Interviewer: The starting design is a 64-residue minibinder against a CTLH domain-containing protein from Malpighiales.

Target: MASSSTNQAVLAMIVQFLKEENLIESAHSLERESGCIFDMKYFEVMVLEGELDEAEKYLSGFIRIHDNLDSTRIFFELRKQKFLEALDKNERHKALDILTNEFKDFMPYSDTIYRDATLLLTLDDFRRCGALSKYGNAKAERQFMMNALKKLFTENPRLRLKMQPPTFKNSNFLRRLVLGDSKRSTNARLN

Starting binder: MTPLERLARRSARRLGATDPEELDVVYRAAEILLEFFPDPDDVDFEAFPASDDRQLFGGPEGPN

Predicted starting complex, target first:
């Protein structure tokens, strides 16, 4: 997935063109598949709207969970929030599925995460756990989490160079891609 | 009574589980907890809610 700065610049131009043409789904798919252009605002919107599975899917195009401790922490915070939201909605089978499918990745880092998350399944209200006693509502907690994640993103060597791709200020390239040459521009006037 | 059945019963009481869906989750949680507690009687549910267990959500040994 590594690319040269030239490849990043070409891909950034294509992504910018797709976004300007309102081909937003294609633009974000290219970002994820290329792994070299991370749209922080898109990621943030997904997180704040509670689309945590989609946010993780997008993120996984850029980093792997074991790349470094900052990467591991980002994935943990996403999965933890998803687990807590399921518990708060009394969706305990969903919480169990998240636990068994997604929390084992953290066992190399702590023996207590998986054990303690399992114990939370036996609580009627996880706010009885002291560390979680100040958990408010999902929307507020997603914002608190996102604010903390932004710092991890800027300090993560696997992400920081992917978040500020060049922007293209010369409209001639975009004009030729959208409108075509002079002959096609004349014809497009009728649409 | 098997160790699993003992732990599951204790867990169900702690949650206040009454319907089959909640009981199934509790049984599955008990299976997992036995991987950490060879003697199910070592699980101290009464201590957990009263303690500040920072290891779960942000201690220095977390995935941070």
């Amino acid at each position: 997935m590594a690319s040269s700065s030239t490849n990043q610049a070409v891909l950034a131009m294509i992504v910018q063109f797709l976004k300007e043409e309102n081909l937003i789904e294609s633009a974000h798919s290219l970002e994820r598949e290329s792994g070299c252009i991370f749209d922080m605002k898109y990621f943030e919107v997904m997180v704040l709207e509670g689309e945590l599975d989609e946010a993780e899917k997008y993120l996984s195009g850029f980093i792997r969970i074991h790349d470094n401790l900052d990467s591991t922490r980002i994935f943990f915070e996403l999965r933890k929030q998803k687990f807590l939201e399921a518990l708060d909605k009394n969706e305990r089978h969903k919480a169990l599925d998240i636990l068994t499918n997604e929390f084992k990745d953290f066992m190399p880092y702590s023996d207590t995460i998986y054990r303690d998350a399992t114990l939370l399944l036996t609580l009627d209200d996880f706010r009885r756990c002291g560390a979680l006693s100040k958990y408010g509502n999902a929307k507020a907690e997603r914002q608190f989490m996102m604010n903390a994640l932004k710092k991890l993103f800027t300090e993560n060597p696997r992400l920081r160079l992917k978040m500020q791709p060049p922007t293209f200020k010369n409209s001639n390239f975009l004009r030729r891609l959208v409108l075509g040459d002079s002959k096609r521009s004349t014809n497009a006037r009728l649409n | 009574m098997t160790p699993l059945e003992r732990l599951a019963r204790r867990s169900a009481r702690r949650l206040g589980a009454t319907d089959p869906e909640e009981l199934d989750v509790v049984y599955r949680a008990a299976e997992i907890l036995l991987e950490f507690f060879p003697d199910p009687d070592d699980v101290d549910f009464e201590a957990f809610p009263a303690s500040d267990d920072r290891q779960l959500f942000g201690g220095p040994e977390g995935p941070n």

How does the binder sit?

Designer: Every structure here is computed, and every outcome reflects a model's assessment of the interface, with nothing measured. In the binder's first helix, Ser11, Arg14 and Leu15 meet the target around Thr122 and Leu123. Its second helix lays Val25, Ala29, Ile32, Leu33 and Phe36 across target Arg92, His93 and the helical stretch from Tyr114 to Leu121. Phe45 and Phe48 of its third helix cover target Leu119, and a long tail loop reaches target Lys80 and Leu120.

Interviewer: What do p.Glu21Arg and p.Leu33Val do in the binder's second helix?

Designer: They bring a large predicted loss, so the start remains the working design. Position 21 still meets target His93, and position 33 target Thr118 and Leu119, but binder Leu15 loses its backbone hydrogen bond to target Thr122. Shorter, beta-branched valine may seat the helix poorly, though the charge reversal could also matter.

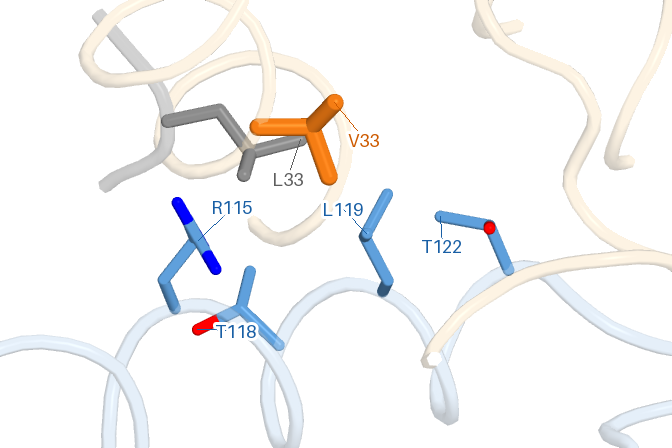
Replacement p.Leu33Val near target Thr118 and Leu119, with the old side chain gray, the new one orange and target residues blue. Dashes in these pictures mark polar contacts in a single prediction; a bond that most other predictions lack is treated as absent in the text.

Interviewer: And p.Glu61Lys with p.Pro63Lys, in the tail?

Designer: The pair is predicted to be neutral and is left behind. Both original residues only graze the target, as does Lys61, while Lys63 finds no stable partner. There is probably little to lose in this pose.

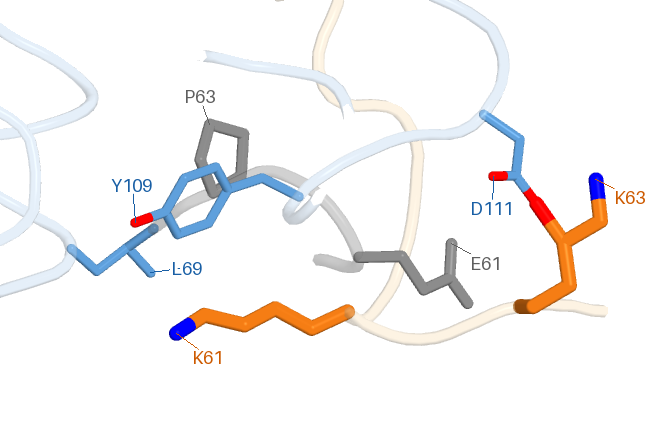
Replacements p.Glu61Lys and p.Pro63Lys with target Leu69 and Tyr109.

Interviewer: What about p.Ser51Met and p.Asp53Glu, earlier in that loop?

Designer: The modelled interaction gets stronger, and this becomes the working design. Neither old residue has a lasting contact. In a shifted pose, Met51 lies against target Lys80, Phe83, Ala117 and Leu120, and its backbone hydrogen-bonds to that lysine. Glu53 meets target Arg73, although near the like-charged Glu77. Covering a largely nonpolar patch with methionine plausibly helps, but neither replacement is tested alone.

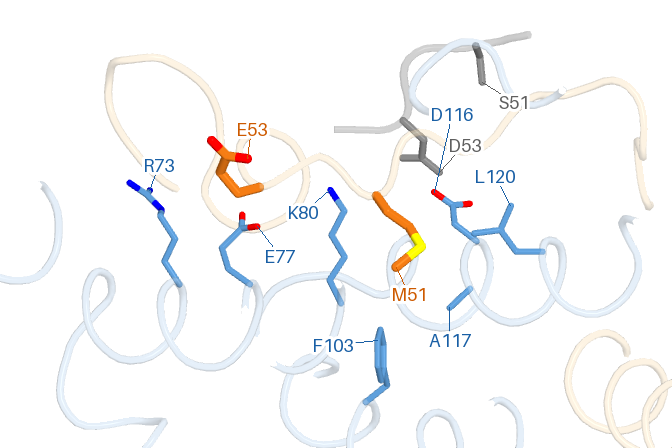
Replacements p.Ser51Met and p.Asp53Glu with target Arg73, Lys80 and Leu120.

Interviewer: How do p.Leu33Pro and p.Glu53Ser fare?

Designer: They are predicted to be strongly deleterious and are dropped. The binder cannot be placed reliably, so its contacts are unknown. Proline lacks a backbone amide hydrogen and may disrupt the helix where Leu33 meets target Thr118 and Leu119.

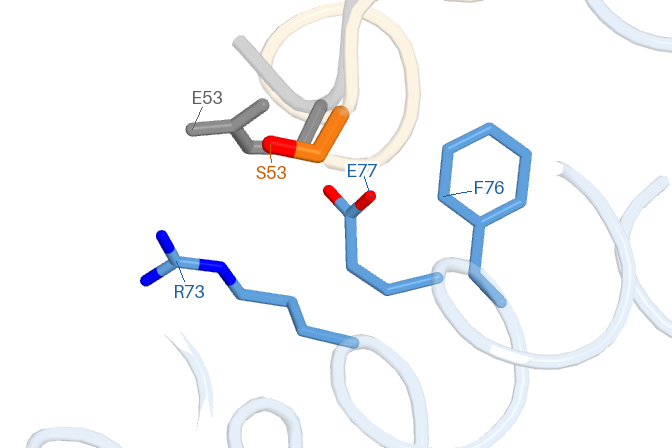
Replacement p.Glu53Ser with target Arg73, Phe76 and Glu77.

Interviewer: What happens with p.Phe48Gln and p.Phe57Trp?

Designer: This design underperforms in silico, so both phenylalanines stay. Gln48 trades packing against target Arg128 and Cys129 for a hydrogen bond to the Gly130 backbone. Trp57 gains a backbone hydrogen bond to target Arg73 but leaves Leu69. The new polar bonds may not repay the lost packing.

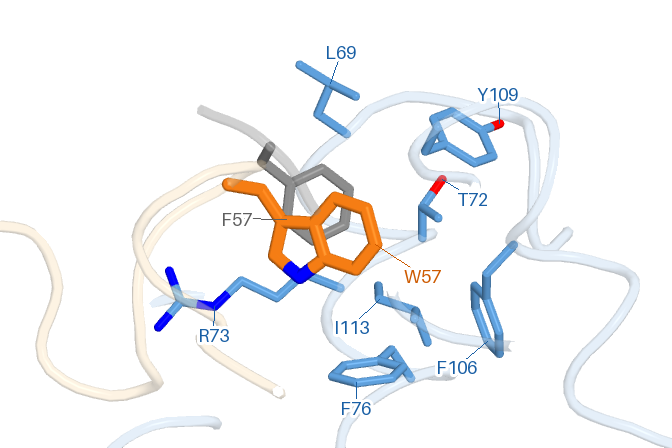
Replacement p.Phe57Trp with target Leu69 and Arg73.

Interviewer: And p.Val25Tyr with p.Phe36Glu?

Designer: The predicted effect is negative, and neither is kept. Tyr25 exchanges target His93 for Leu96 and hydrogen-bonds to the Leu121 backbone, while binder Leu15 loses its bond to target Thr122. Glu36 still touches target Tyr114 and Arg115, but presumably covers them less well than an aromatic ring.

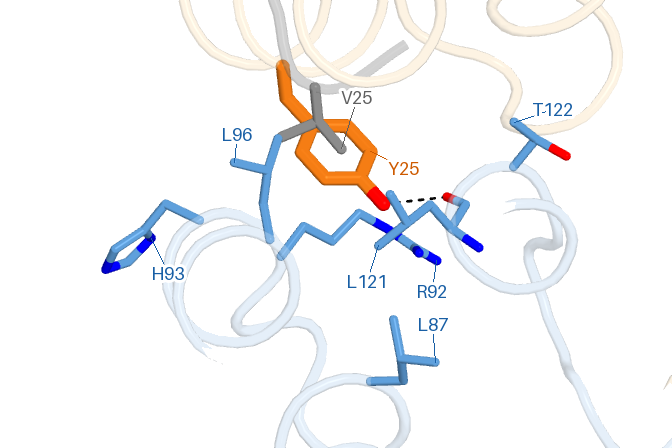
Replacement p.Val25Tyr with target Arg92, Leu96 and Leu121.

Interviewer: What comes of p.Glu21Tyr and p.Phe45Thr?

Designer: The modelled interaction is essentially unchanged, and the working design stands. Tyr21 keeps the contact with target His93, while Thr45 keeps target Leu119 and adds Leu123. Both positions seem tolerant, unless opposing effects cancel.

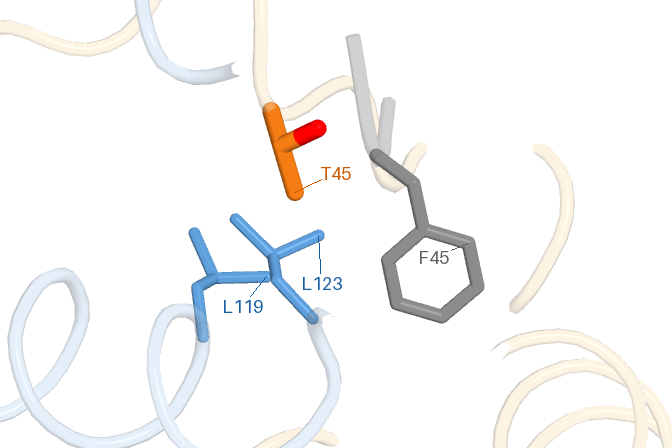
Replacement p.Phe45Thr with target Leu119 and Leu123.

Interviewer: How about the loop replacements p.Phe37Tyr and p.Phe57Leu?

Designer: Their predicted effect is neutral, and they are not carried forward. Either ring at 37 rests on target Arg115. Leu57 gives up target Leu69 and Arg73 for a backbone hydrogen bond with Tyr109, while binder Glu53 and Leu56 form hydrogen bonds to that arginine, perhaps compensating.

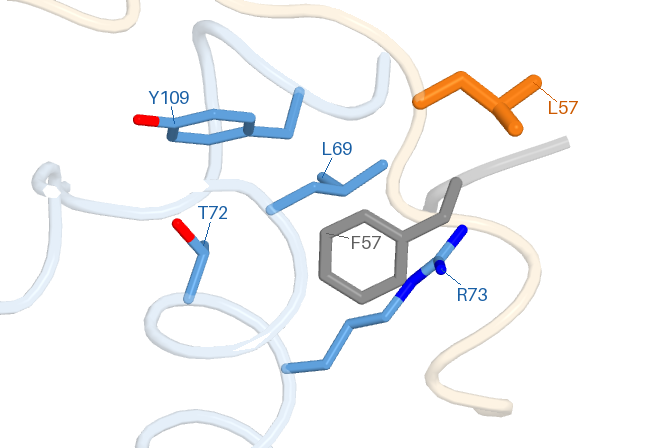
Replacement p.Phe57Leu with target Leu69, Arg73 and Tyr109.

Interviewer: What do p.Ser11Glu and p.Leu56Ser do?

Designer: The modelled interaction gets much weaker, so both are discarded. Leu56 nestles against target Phe76, Phe106 and Ile113, whereas small, polar serine only brushes Phe76. Glu11 also retains little of the contact between Ser11 and target Thr122. Uncovering the hydrophobic patch is a likely contributor.

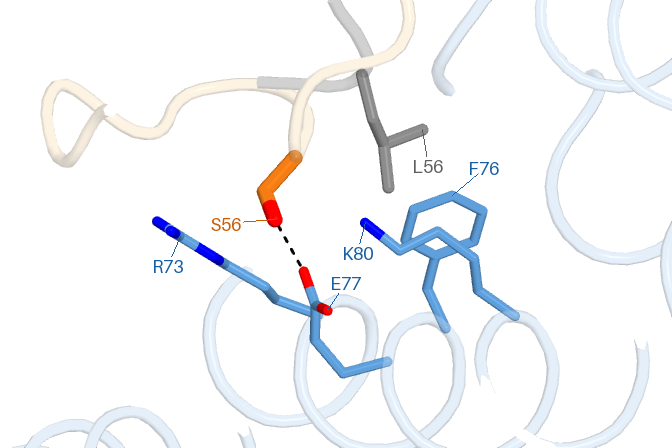
Replacement p.Leu56Ser with target Arg73 and Phe76.

Interviewer: And p.Ile32Thr with p.Glu53Trp?

Designer: A large predicted loss leaves the working design as it is. Trp53 moves from target Arg73 onto a broad surface including Phe76, Lys80 and Ile113, but the pose shifts and binder Ser11 and Arg14 lose contacts with target Thr122. Thr32 still meets target Tyr114 and Thr118, with less nonpolar surface to offer. Extra tail packing apparently cannot offset the other changes.

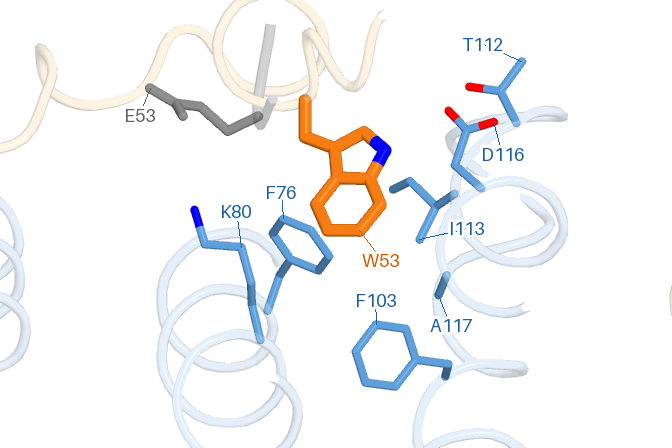
Replacement p.Glu53Trp with target Phe76, Lys80 and Ile113.

Interviewer: What about p.Ile32Leu and p.Met51Leu?

Designer: That design underperforms by a wide margin in silico and is set aside. Leu51 keeps methionine's partners and adds others, including target Phe103. Leu32, however, loses target Thr118, and binder Leu15 loses its backbone bond to target Thr122. Isoleucine's shape may matter, though the contacts do not clearly explain so large an effect.

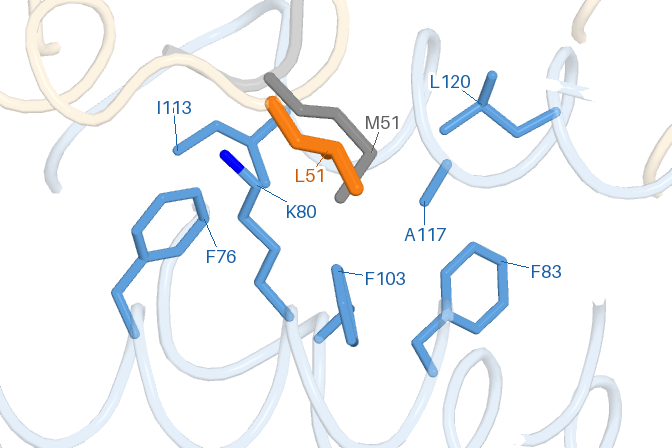
Replacement p.Met51Leu with target Lys80, Phe83 and Phe103.

Interviewer: How do p.Ile32Phe and p.Phe57Tyr compare?

Designer: Their predicted effect is strongly negative, and neither stays. Phe32 leaves target Tyr114 and Thr118 for Leu96, Leu99 and Thr100, and binder Glu21 and Asp24 let go of target His93. Tyr57 swaps its packing for a backbone bond with target Tyr109, as Leu57 does in a neutral design, so suspicion falls on the bulky ring at 32.

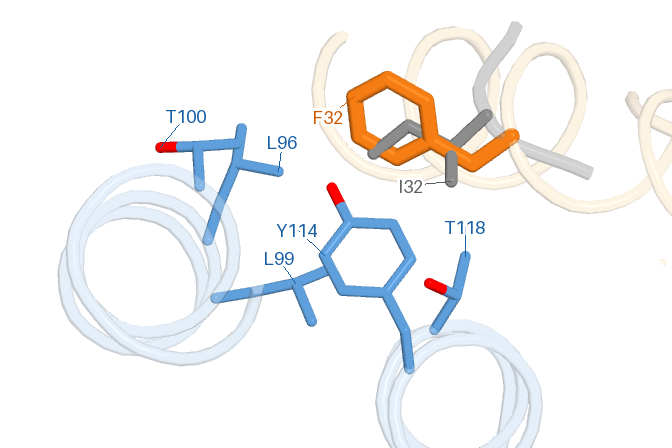
Replacement p.Ile32Phe with target Leu96, Tyr114 and Thr118.

Interviewer: What happens with p.Ser11Ile and p.Pro49Trp?

Designer: The pair is predicted to be beneficial and joins the working design. Ile11 keeps serine's contact with target Thr122. In the third helix, Pro49 touches target Asp116, Leu120 and Cys129; Trp49 instead lies on target Leu123 and Arg128 and makes a backbone hydrogen bond with Gly130. The pose shifts, and binder Phe48 reaches target Asp116. Larger nonpolar surfaces and a backbone freed of proline could both contribute.

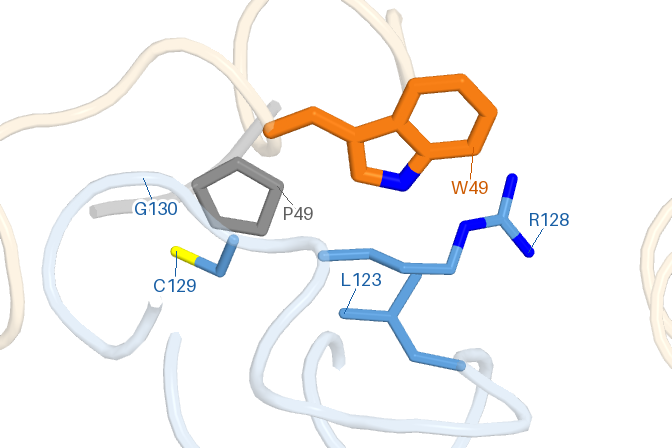
Replacement p.Pro49Trp with target Leu123, Arg128 and Gly130.

Interviewer: And p.Asp52Val with p.Asn64Val, in the tail?

Designer: The modelled interaction gets weaker, so neither is adopted. Asp52 only skims target Ala131, while Val52 settles against target Asp116 and Cys129. The pose moves, and binder Phe48 and Trp49 lose some packing. Val64 also lacks asparagine's hydrogen bond to target Arg73. These losses may outweigh the new contacts.

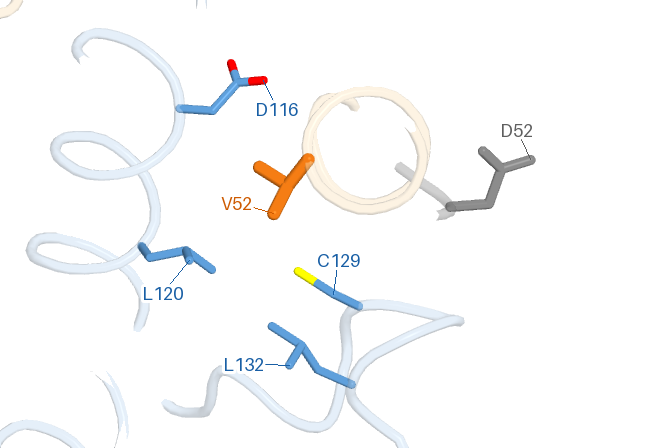
Replacement p.Asp52Val with target Asp116 and Cys129.

Interviewer: What do p.Glu21Leu and p.Pro63Phe give?

Designer: Neither a predicted gain nor a loss, so the working design holds. Leu21 loosens the contact with target His93. By now Pro63 sits against target Phe76, Phe106, Tyr109 and Ile113, and phenylalanine covers much the same surface, apparently adding little.

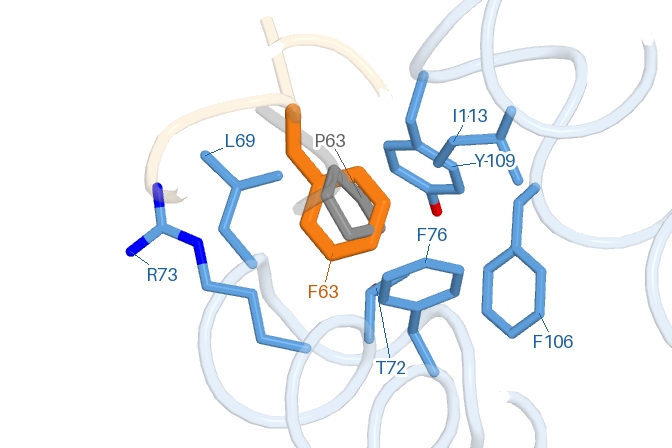
Replacement p.Pro63Phe with target Phe76, Phe106 and Tyr109.

Interviewer: How about p.Ala29Leu and p.Asp52Glu?

Designer: They are predicted to be deleterious and are left out. In the second helix, Ala29 scarcely reaches target Thr118, whereas Leu29 contacts target Leu121. Glu52, like aspartate, only grazes target Ala131. Elsewhere, binder Leu56 loses target Cys129, and binder Pro63 its hydrogen bond to target Arg73. The local contacts offer no clear cause.

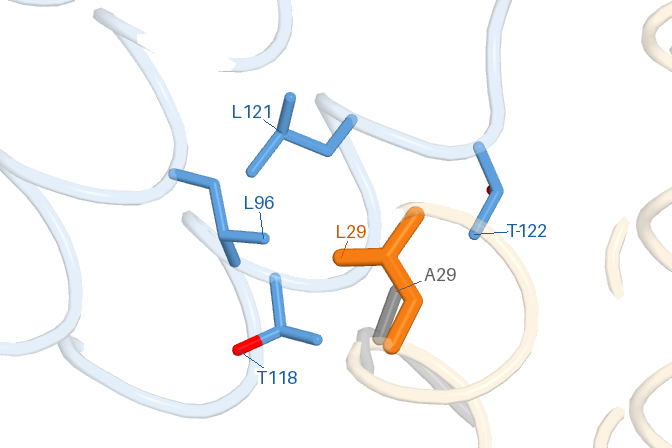
Replacement p.Ala29Leu with target Thr118 and Leu121.

Interviewer: And p.Arg14Gln with p.Leu15Met, in the first helix?

Designer: This design outperforms the working design in silico and replaces it. Arg14 has no settled partner in the current pose, while Gln14 hydrogen-bonds to both the backbone and side chain of target Thr122. Met15 keeps target Thr122 and Leu123 and exchanges Asp124 for Arg92. A neutral amide may suit a site where arginine approaches target Arg128 in several designs, though methionine may share the credit.

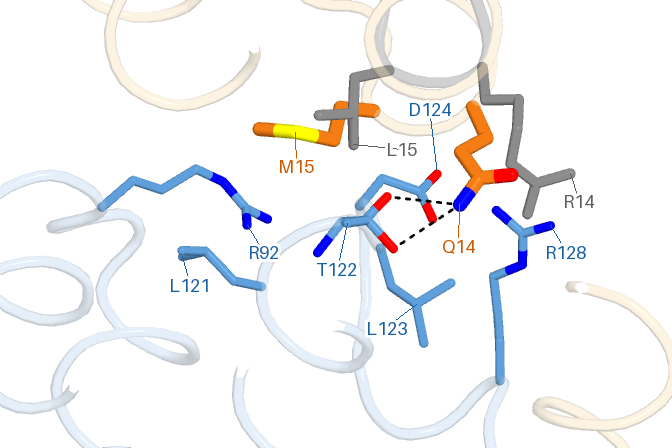
Replacements p.Arg14Gln and p.Leu15Met with target Arg92, Thr122 and Leu123.

Interviewer: Which design is best overall?

Designer: That one, with a large predicted gain over the start. It carries p.Ser11Ile, p.Arg14Gln, p.Leu15Met, p.Pro49Trp, p.Ser51Met and p.Asp53Glu.

Final binder: MTPLERLARRIARQMGATDPEELDVVYRAAEILLEFFPDPDDVDFEAFWAMDERQLFGGPEGPN

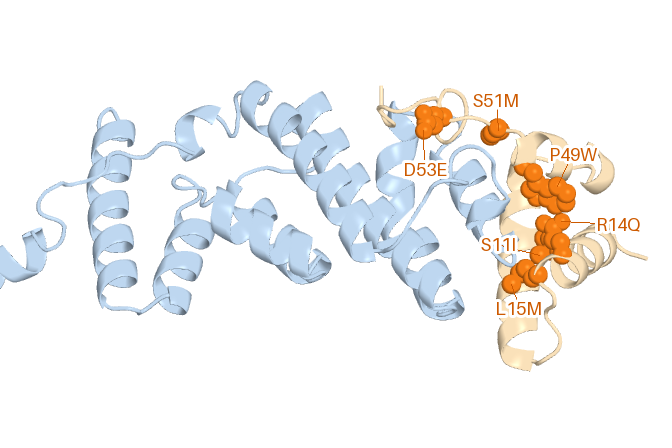
The final complex, with the target pale blue, the binder pale orange and side chains that differ from the start as orange spheres.

Interviewer: So what does this target want from a binder?

Designer: The predictions favor nonpolar coverage of the target helix from Tyr114 to Leu121, supplied by binder Val25, Ile32, Leu33, Phe36 and Phe48. Around target Thr122 and Leu123, they favor a neutral hydrogen-bonding side chain at binder position 14, hydrophobic ones at 11 and 15, and a large aromatic at 49. In the final binder's tail, Leu56 and Phe57 supply hydrophobic packing, while Met51 now makes a backbone bond with target Ala131. Tail partners change with the pose, so they are less certain.

Because replacements come in pairs, each preference is an inference. The predictions argue against reshaping binder Ile32, putting valine or proline at 33, enlarging 25 or 29, and making 36, 48 or 56 polar. They favor added contacts that leave the second helix's packing intact.